Side-chain swaps in an antibody against a PqqD family protein

The target was a PqqD family protein from a Verrucomicrobiota bacterium: MTMDSIVVAGNDQVTTDLDGETIGLQMANGIYFNLNPVGTSVWKLIQEPRKVRRIYEELINEYTVQPEVCERDLLALLQQLAEAQLVIVES

The starting antibody Fv, with its heavy chain (HC) and light chain (LC) each numbered sequentially, was: VH: EVQLVESGGGLVRPGRSLRLSCTVSGFTVSDYEMSWVRQAPGKGLEWISFIRSKLFGGTKEYAASVKGRFTISRDDSKNIAYLQMNSLKTEDTAVYYCTRHNLLEVGVLAYLYIDVWGQGTTVTVSS VL: DIQMTQSPSSLSASVGDRVTITCRTSQDISKLLAWYQQKPGKAPKLLIFDASKLQTGVPSRFSGSGSGTVFTLTISSLQPEDFAAYYCQQYRKLPWTFGQGTRLEIK

Here is the predicted structure of the unmutated complex.
Amino acid sequence: MTMDSIVVAGNDQVTTDLDGETIGLQMANGIYFNLNPVGTSVWKLIQEPRKVRRIYEELINEYTVQPEVCERDLLALLQQLAEAQLVIVES
Amino acid sequence: EVQLVESGGGLVRPGRSLRLSCTVSGFTVSDYEMSWVRQAPGKGLEWISFIRSKLFGGTKEYAASVKGRFTISRDDSKNIAYLQMNSLKTEDTAVYYCTRHNLLEVGVLAYLYIDVWGQGTTVTVSS
Amino acid sequence: DIQMTQSPSSLSASVGDRVTITCRTSQDISKLLAWYQQKPGKAPKLLIFDASKLQTGVPSRFSGSGSGTVFTLTISSLQPEDFAAYYCQQYRKLPWTFGQGTRLEIK
């Protein structure tokens, strides 16, 4: 997973918004997930295929965060979601 | 003071139906994932069904051994979970336990483990 | 489906002994494993979750360890009330599956 990767949310999820957070269920594996407000913004952006660098640019514009911290945390989040099959990495 | 009390077990002939009830106290049934787990005489434990909390839409899952024959449900106003068992077979003979699950969070993911068991109700299916 | 195999299937031990029960899984389940105790004629009771976390109210002589595919339950000083069957269970993915059980007899 790199800043030049293209990512999109997988298909078999049911999600609910709760107080600016996302609570979800992947139906194929029965895996639950919970995203804080920043993670919710990421999740909304990847409902269509999106380059990671574009996601990063949106987050930097929306939140007060150090650039290196944002990049590190974004890549870690997307990697965790990809490993759980909640996100598809397109080349 | 969390309690789950199963009822509705009994002796039935193959092909018939039974409905099991799980009366819950000390918590709101719709706030938790609830399962049925069974134990055949002298055998181990088998998860057979669960219903998700209201937060996750109350969706249902079944083990292959009962899918199409058993239906899990709940009545939130009465604080009761149910297992409707149709087309019963002799291999369905078991003690049926109602269970409550708790969440274990690992990063952004969450997993369900059983934290409370009922005392069980016995279903015997025989000619 | 994730297969769960316990060893031994049964054992006898004396009060005060250290007892170890092993659970092996057919797939990596990380630490997503629970241990239950079932006394004769009673419902199972949760002892340990997350492989090593002790449930509230469970005596400290019980402990769990392991990750991946091999897990152990240890009773450090066996008491008469520990006569029971013990089951491991994975909750990594559906269908949730249990080990076949280990019967512990006190001599």
């Amino acid at each position: 997973m790199t800043m030049d990767s293209i990512v999109v949310a997988g298909n078999d999820q049911v999600t609910t918004d709760l107080d600016g957070e996302t609570i979800g269920l992947q139906m194929a594996n029965g895996i639950y997930f919970n995203l804080n407000p920043v993670g919710t913004s990421v999740w909304k952006l990847i409902q269509e295929p999106r380059k990671v660098r574009r996601i990063y640019e949106e987050l930097i514009n929306e939140y007060t965060v150090q650039p290196e911290v944002c990049e590190r945390d974004l890549l870690a989040l997307l990697q965790q979601l990809a490993e759980a099959q909640l996100v598809i990495v397109e080349s | 003071e969390v309690q789950l009390v199963e009822s509705g077990g009994g002796l039935v002939r193959p092909g018939r139906s039974l409905r099991l009830s799980c009366t819950v106290s000390g918590f709101t049934v719709s706030d938790y994932e609830m399962s049925w787990v069974r134990q055949a005489p002298g055998k181990g434990l088998e998860w057979i069904s669960f219903i998700r909390s209201k937060l996750f839409g109350g969706t249902k899952e079944y083990a292959a051994s009962v899918k199409g024959r058993f239906t899990i449900s709940r009545d939130d106003s009465k604080n009761i979970a149910y297992l409707q068992m149709n087309s019963l077979k002799t291999e369905d003979t078991a003690v049926y336990y109602c269970t409550r699950h708790n969440l274990l969070e690992v990063g952004v993911l969450a997993y369900l483990y059983i934290d409370v068991w009922g005392q069980g109700t016995t279903v015997t299916v025989s000619s | 489906d994730i297969q769960m195999t316990q060893s031994p299937s049964s054992l006898s031990a004396s009060v005060g002994d250290r007892v170890t029960i092993t659970c092996r899984t057919s797939q990596d389940i990380s630490k997503l494993l629970a241990w239950y105790q079932q006394k004769p004629g009673k419902a199972p009771k949760l002892l340990i979750f997350d492989a090593s976390k002790l449930q509230t109210g469970v005596p400290s002589r019980f402990s769990g360890s392991g990750s991946g595919t091999v897990f152990t339950l240890t009773i450090s000083s066996l008491q008469p009330e520990d006569f029971a069957a013990y089951y491991c269970q994975q909750y990594r993915k559906l269908p949730w599956t249990f080990g076949q059980g280990t019967r512990l007899e006190i001599k």

All structures and effects described here came from computational prediction, and none was measured.

The starting design served as the first template, the best design so far against which a mutant was judged. HC Phe56, in CDR-H2, lay against target Ile23, Gly24 and Tyr32. Swapping Phe56 to Pro was computed to be unfavorable. The mutant could not be placed reliably on the target, perhaps because proline lacked the broad ring that had covered this patch.

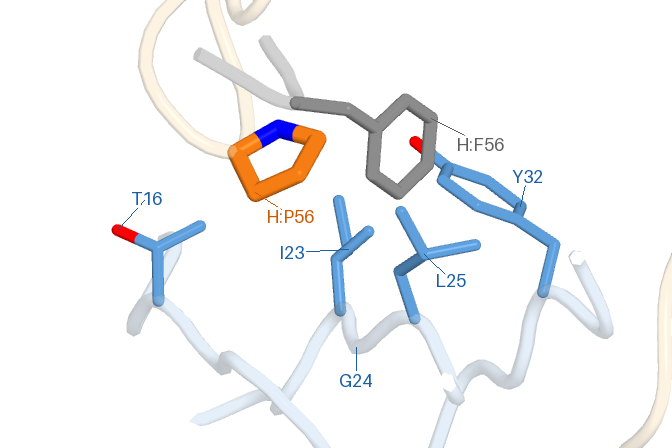
HC Phe56 to Pro is shown with target Ile23, Gly24 and Tyr32, with the old side chain in gray, the new one in orange and target residues in blue. Each close-up shows one of several predicted models, with close polar atoms joined by dashes; a bond that most other predictions lack is treated as absent in the text.

HC Gly107, in CDR-H3, only grazed Gln80 on a target helix. With the swap Gly107 to Val, predicted affinity decreased. No dependable binding pose emerged, so contacts could not explain the result, although a branched residue may have restricted a loop shape that glycine allowed.

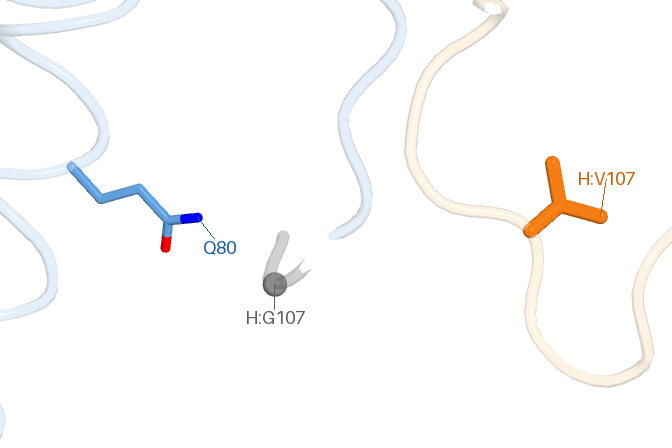
HC Gly107 to Val, overlaid on the template's pose, is shown with target Gln80.

One mutant combined HC Ala110 to Met in CDR-H3 with LC Lys93 to Gly in CDR-L3. Ala110 had formed a backbone-to-backbone hydrogen bond with target Tyr32, and Lys93 had brushed target Asn29. The pair was predicted to bind much more tightly and became the template. Met110 kept the hydrogen bond and stretched along target Tyr32, Phe33 and Asn34, while Gly93 made no consistent contact. The added nonpolar surface may have helped, but this mutant alone could not divide the credit.

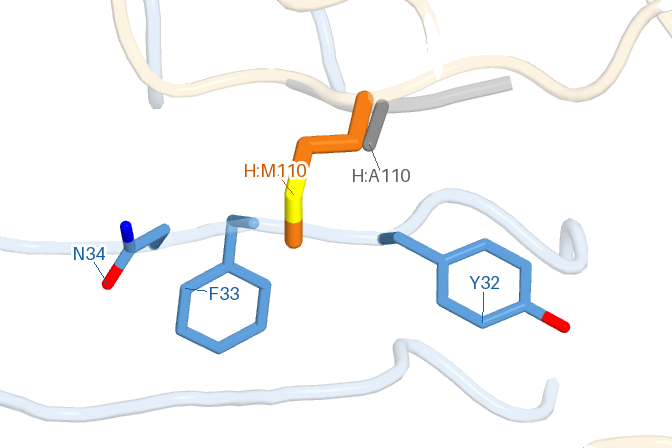
HC Ala110 to Met is shown with target Tyr32, Phe33 and Asn34.

Further along CDR-H3, HC Leu112 rested on target Tyr32. The swap Leu112 to Tyr was expected to reduce affinity. The new ring touched the same residue and found no additional partner, so its bulk may simply have crowded the site.

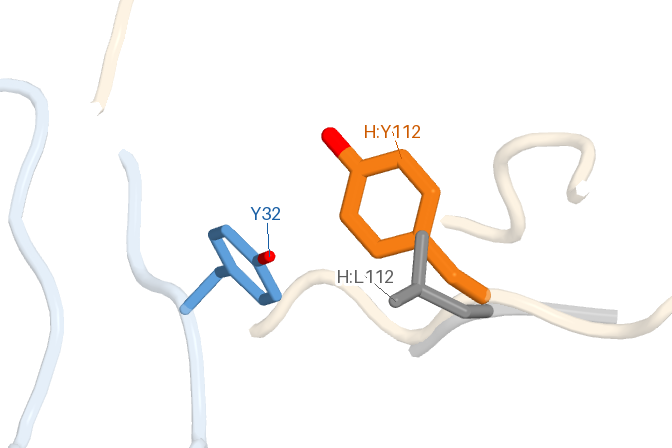
HC Leu112 to Tyr is shown with target Tyr32.

HC Gly107 to Ser was paired with HC Val108 to Phe. Gly107 skimmed target Gln80, while Val108 hydrogen-bonded through its backbone to target Asn34 and Gln80 and nestled against Leu35, Leu77 and Gln80. Predicted affinity decreased sharply. Ser107 still hardly met Gln80. Phe108 reached target Leu81, Ala84 and Leu86 but lost Leu77 and the bond to Gln80. Elsewhere, HC Leu55 met target Thr16 and HC Glu105 bonded to target Asn34. The ring may have fitted poorly despite these new contacts, though either swap could have been responsible.

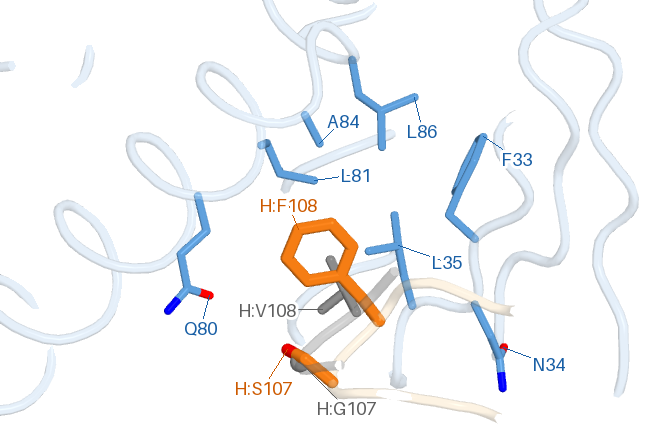
HC Val108 to Phe and Gly107 to Ser are shown with target Asn34, Leu35, Gln80, Leu81, Ala84 and Leu86.

HC Leu112, the neighbor of target Tyr32, was also swapped to Ser. This was computed to be favorable, and the mutant became the template. Ser112 scarcely reached Tyr32, but HC Leu103 of the same loop now settled against it. Since the larger tyrosine had fared worse, a small residue at 112 probably left room for better packing around the target's ring.

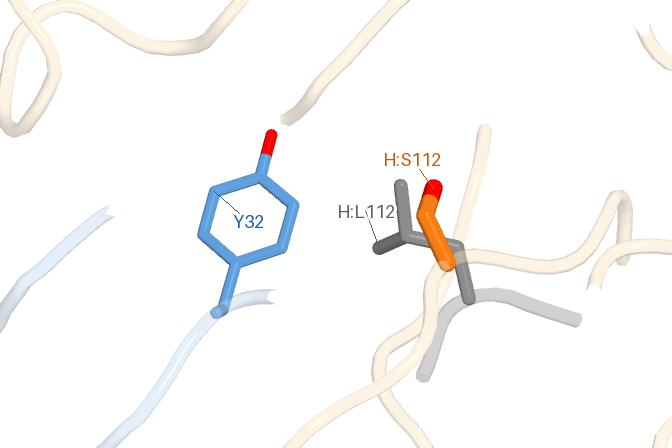
HC Leu112 to Ser is shown with target Tyr32.

HC Met110 lay along target Tyr32, Phe33 and Asn34, with its backbone bonded to Tyr32. The Met110 to Leu mutant was predicted to bind more weakly. Leucine preserved the bond and the contacts with Tyr32 and Phe33 but fell short of Asn34. Methionine's longer, unbranched side chain seemed to follow this strand better.

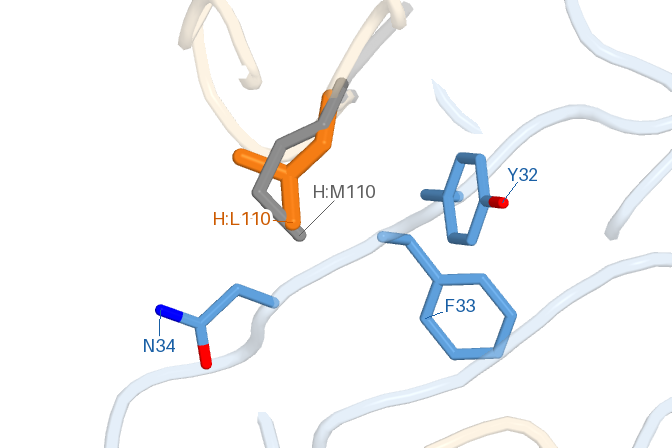
HC Met110 to Leu is shown with target Tyr32, Phe33 and Asn34.

In CDR-H2, HC Arg52 touched target Leu25 and Tyr32 and hydrogen-bonded to the latter. On swapping Arg52 to Phe, predicted affinity increased, and the swap was carried forward. Phe52 gave up the bond but kept both neighbors. LC Arg92 also gained a hydrogen bond to the backbone of target Glu83, while LC Leu94 formed a backbone bond with target Asn29 and touched Gly30. A hydrophobic residue probably suited this largely nonpolar patch better than a charged one.

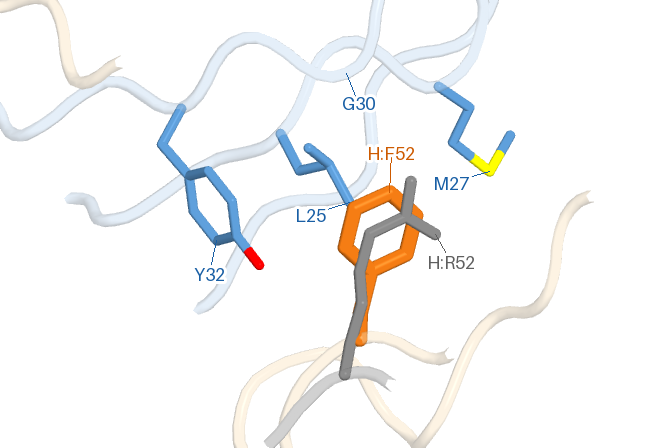
HC Arg52 to Phe is shown with target Leu25, Met27, Gly30 and Tyr32.

HC Tyr111, in CDR-H3, leaned on target Ile31. Swapping Tyr111 to Trp was expected to reduce affinity greatly. Trp111 still met Ile31, and LC Leu94 picked up target Ala28, but HC Leu109 lost its own contact with Ile31. The larger ring may have displaced its neighbor.

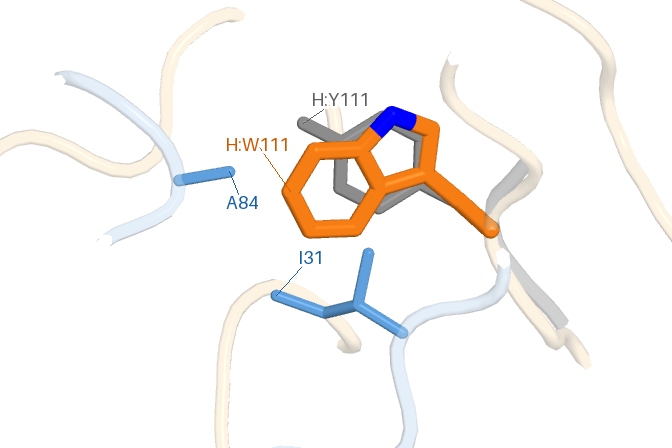
HC Tyr111 to Trp is shown with target Ile31 and Ala84.

HC Val108, seated against target Leu35, Leu77 and Gln80, was swapped to Met on its own. The change was computed to be strongly unfavorable. Met108 retained the backbone bond to target Asn34 and touched Gln80 and Leu81, but lost Leu35, Leu77 and the bond to Gln80. LC Arg92 also let go of target Glu83. As the phenylalanine mutant had hinted, this pocket between strand and helix appeared to need a compact side chain.

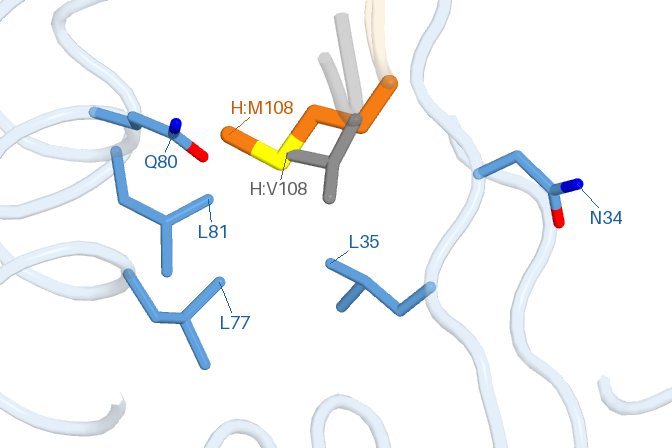
HC Val108 to Met is shown with target Asn34, Leu35, Leu77, Gln80 and Leu81.

HC Leu103 now lay beside target Tyr32. With Leu103 to Phe, the antibody was predicted to bind more weakly. The ring maintained that contact, but HC Val108 no longer pressed against target Gln80, suggesting that extra bulk had shifted the CDR-H3 loop.

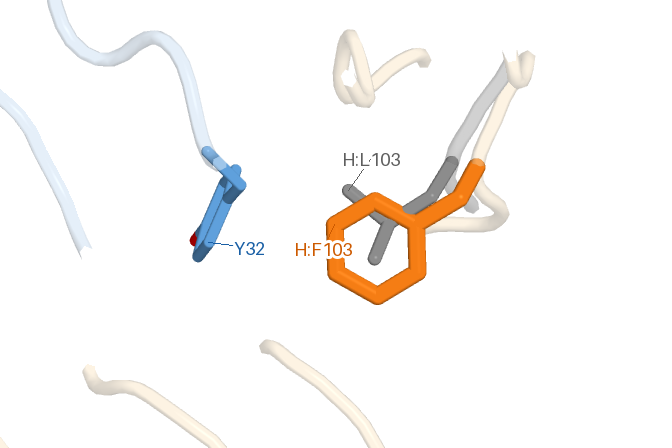
HC Leu103 to Phe is shown with target Tyr32.

Another mutant joined HC Gly107 to Tyr, at the fringe of target Gln80, with HC Tyr111 to Trp, where tyrosine contacted target Ile31. Predicted affinity decreased steeply. Trp111 stayed on Ile31, and Tyr107 leaned on Gln80, but HC Val108 lost both its packing and its bond there. The backbone bond from LC Leu94 to target Asn29 also disappeared. Trp111 alone had already been very costly, so the share due to Tyr107 was unclear.

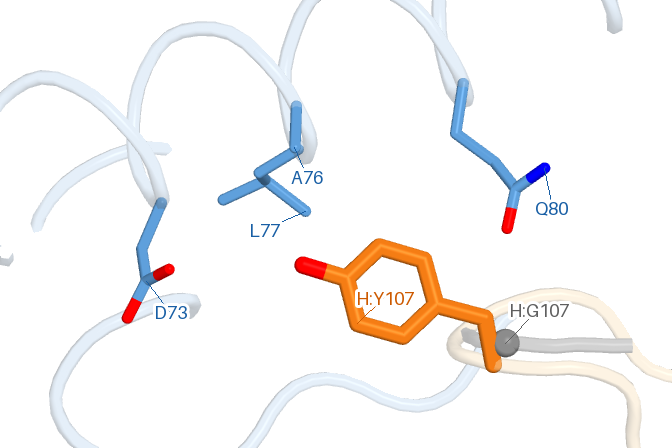
HC Gly107 to Tyr is shown with target Asp73, Ala76, Leu77 and Gln80.

HC Glu33, in CDR-H1, touched target Tyr32 and hydrogen-bonded to it. The swap Glu33 to Lys was computed to be highly unfavorable. Lysine remained in contact but made no hydrogen bond. HC Val108 also lost its packing with target Gln80, and the LC bonds to target Glu83 and Asn29 vanished. A carboxylate can accept a hydrogen bond from a tyrosine hydroxyl, as lysine cannot, and that link may have helped orient the whole antibody.

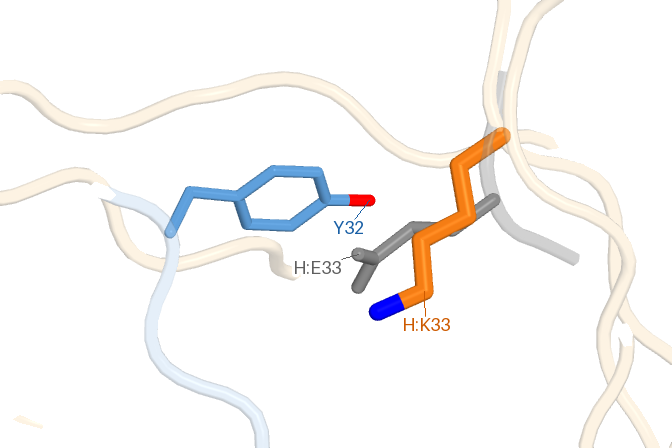
HC Glu33 to Lys is shown with target Tyr32.

HC Glu33 to Ile was combined with HC Thr59 to Ser in CDR-H2. Glu33 had bonded to target Tyr32, and Thr59 had touched target Met27. This mutant was predicted to bind far more weakly. Both new residues kept their neighbors, and HC Glu61 also reached Met27, but Ile33 could not form the hydrogen bond. That loss was a plausible cause, as with lysine, although the effect of Ser59 was not isolated.

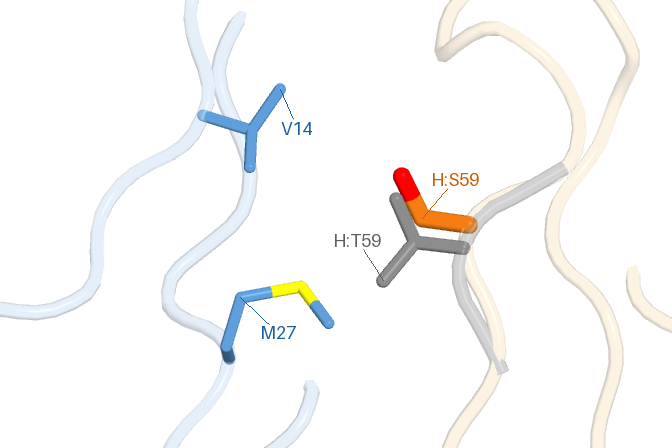
HC Thr59 to Ser is shown with target Val14 and Met27.

LC Gly93, which in this template just brushed target Asn29, was swapped back to Lys. The reversal was expected to reduce affinity substantially. Lys93 made fuller contact with Asn29, so lost contacts did not account for the result. Glycine may have let CDR-L3 sit more comfortably against the target loop, and it probably contributed to the earlier gain made alongside HC Met110.

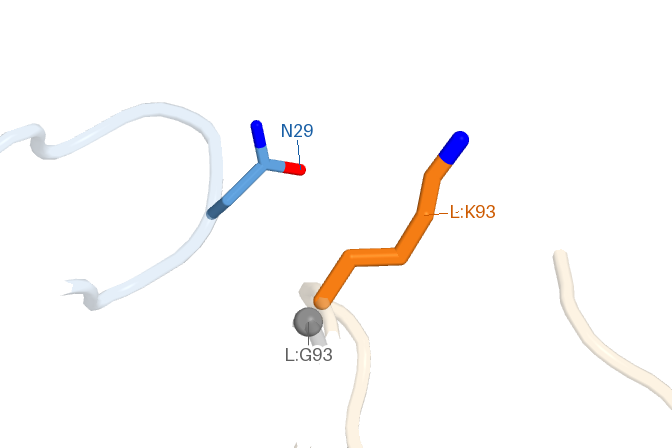
LC Gly93 to Lys is shown with target Asn29.

HC Phe52 covered target Leu25 and Tyr32. With the swap Phe52 to Leu, predicted affinity was essentially unchanged, and the template kept phenylalanine. Leu52 retained only Leu25, while HC Phe56 lost that residue and HC Phe50 gained target Met27. Nonpolar character thus seemed to matter more at position 52 than an aromatic ring.

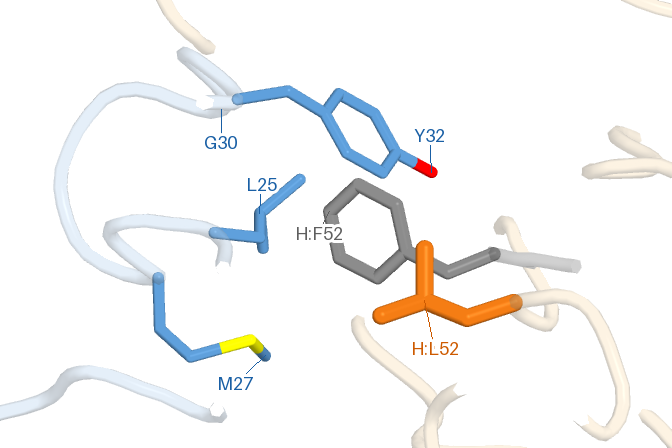
HC Phe52 to Leu is shown with target Leu25, Met27, Gly30 and Tyr32.

Next door in CDR-H2, HC Ser53 made only glancing contact with target Tyr32. Swapping Ser53 to Pro was expected to enhance affinity, and this mutant became the template. Pro53 sat against Tyr32, although HC Leu55 lost target Ile23 and LC Leu94 lost its backbone bond to target Asn29. Proline may have compensated by offering a nonpolar face to the aromatic ring and stiffening the loop.

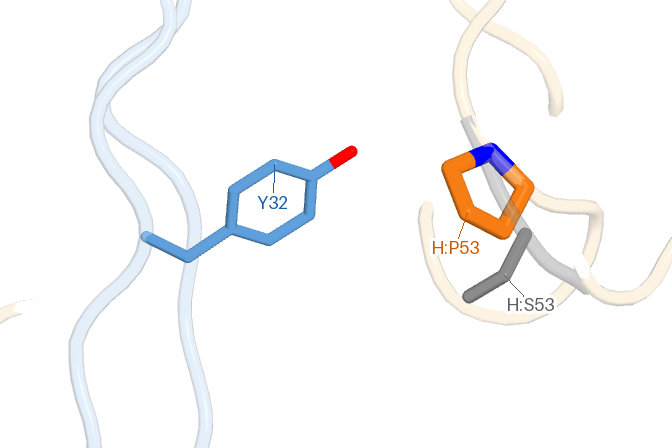
HC Ser53 to Pro is shown with target Tyr32.

HC Met110 now touched target Tyr32 and Phe33 and still had its backbone bond to Tyr32. On swapping Met110 to Gly, predicted affinity decreased markedly. The mutant had no trustworthy pose to inspect. Removing the side chain presumably sacrificed packing and loosened the backbone that paired with the target strand.

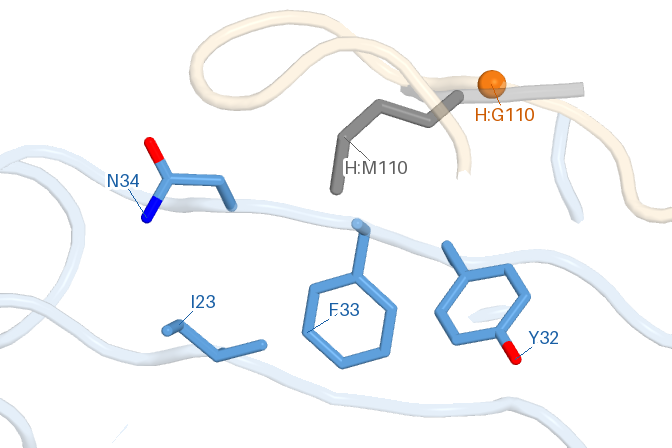
HC Met110 to Gly is shown with target Ile23, Tyr32, Phe33 and Asn34.

The best design overall carried HC Phe52, Pro53, Met110 and Ser112 together with LC Gly93. Its interface was modelled with confidence, and it was predicted to bind much more tightly than the starting antibody.

Its sequence was: VH: EVQLVESGGGLVRPGRSLRLSCTVSGFTVSDYEMSWVRQAPGKGLEWISFIFPKLFGGTKEYAASVKGRFTISRDDSKNIAYLQMNSLKTEDTAVYYCTRHNLLEVGVLMYSYIDVWGQGTTVTVSS VL: DIQMTQSPSSLSASVGDRVTITCRTSQDISKLLAWYQQKPGKAPKLLIFDASKLQTGVPSRFSGSGSGTVFTLTISSLQPEDFAAYYCQQYRGLPWTFGQGTRLEIK

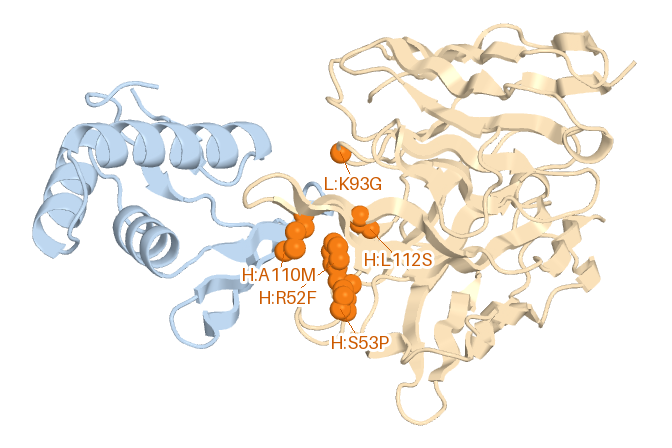
The final complex is shown with the target in pale blue, the antibody in pale orange and the side chains that differ from the start as orange spheres.

The predictions favored a binder built around target Tyr32 and the strand that carried it. HC Glu33 supplied a hydrogen bond to that tyrosine, while a nonpolar HC residue at 52 (Phe or Leu), Pro53, Phe56 and Leu103 covered the patch it formed with target Ile23 and Leu25. CDR-H3 paired its backbone with target Tyr32 and Asn34, preferring long, flexible Met at 110 and compact Val at 108, beside target Leu35, Leu77 and Gln80. HC Leu109 and Tyr111 shared target Ile31.

At the margins, the predictions favored small residues: glycine at HC 107 and LC 93, and serine at HC 112. They argued against losing the hydrogen bond at HC 33, putting proline at HC 56, stripping the side chain from HC 110, or adding bulk at HC 103, 108, 111 and 112, where larger residues still touched the target but appeared to fit it less well.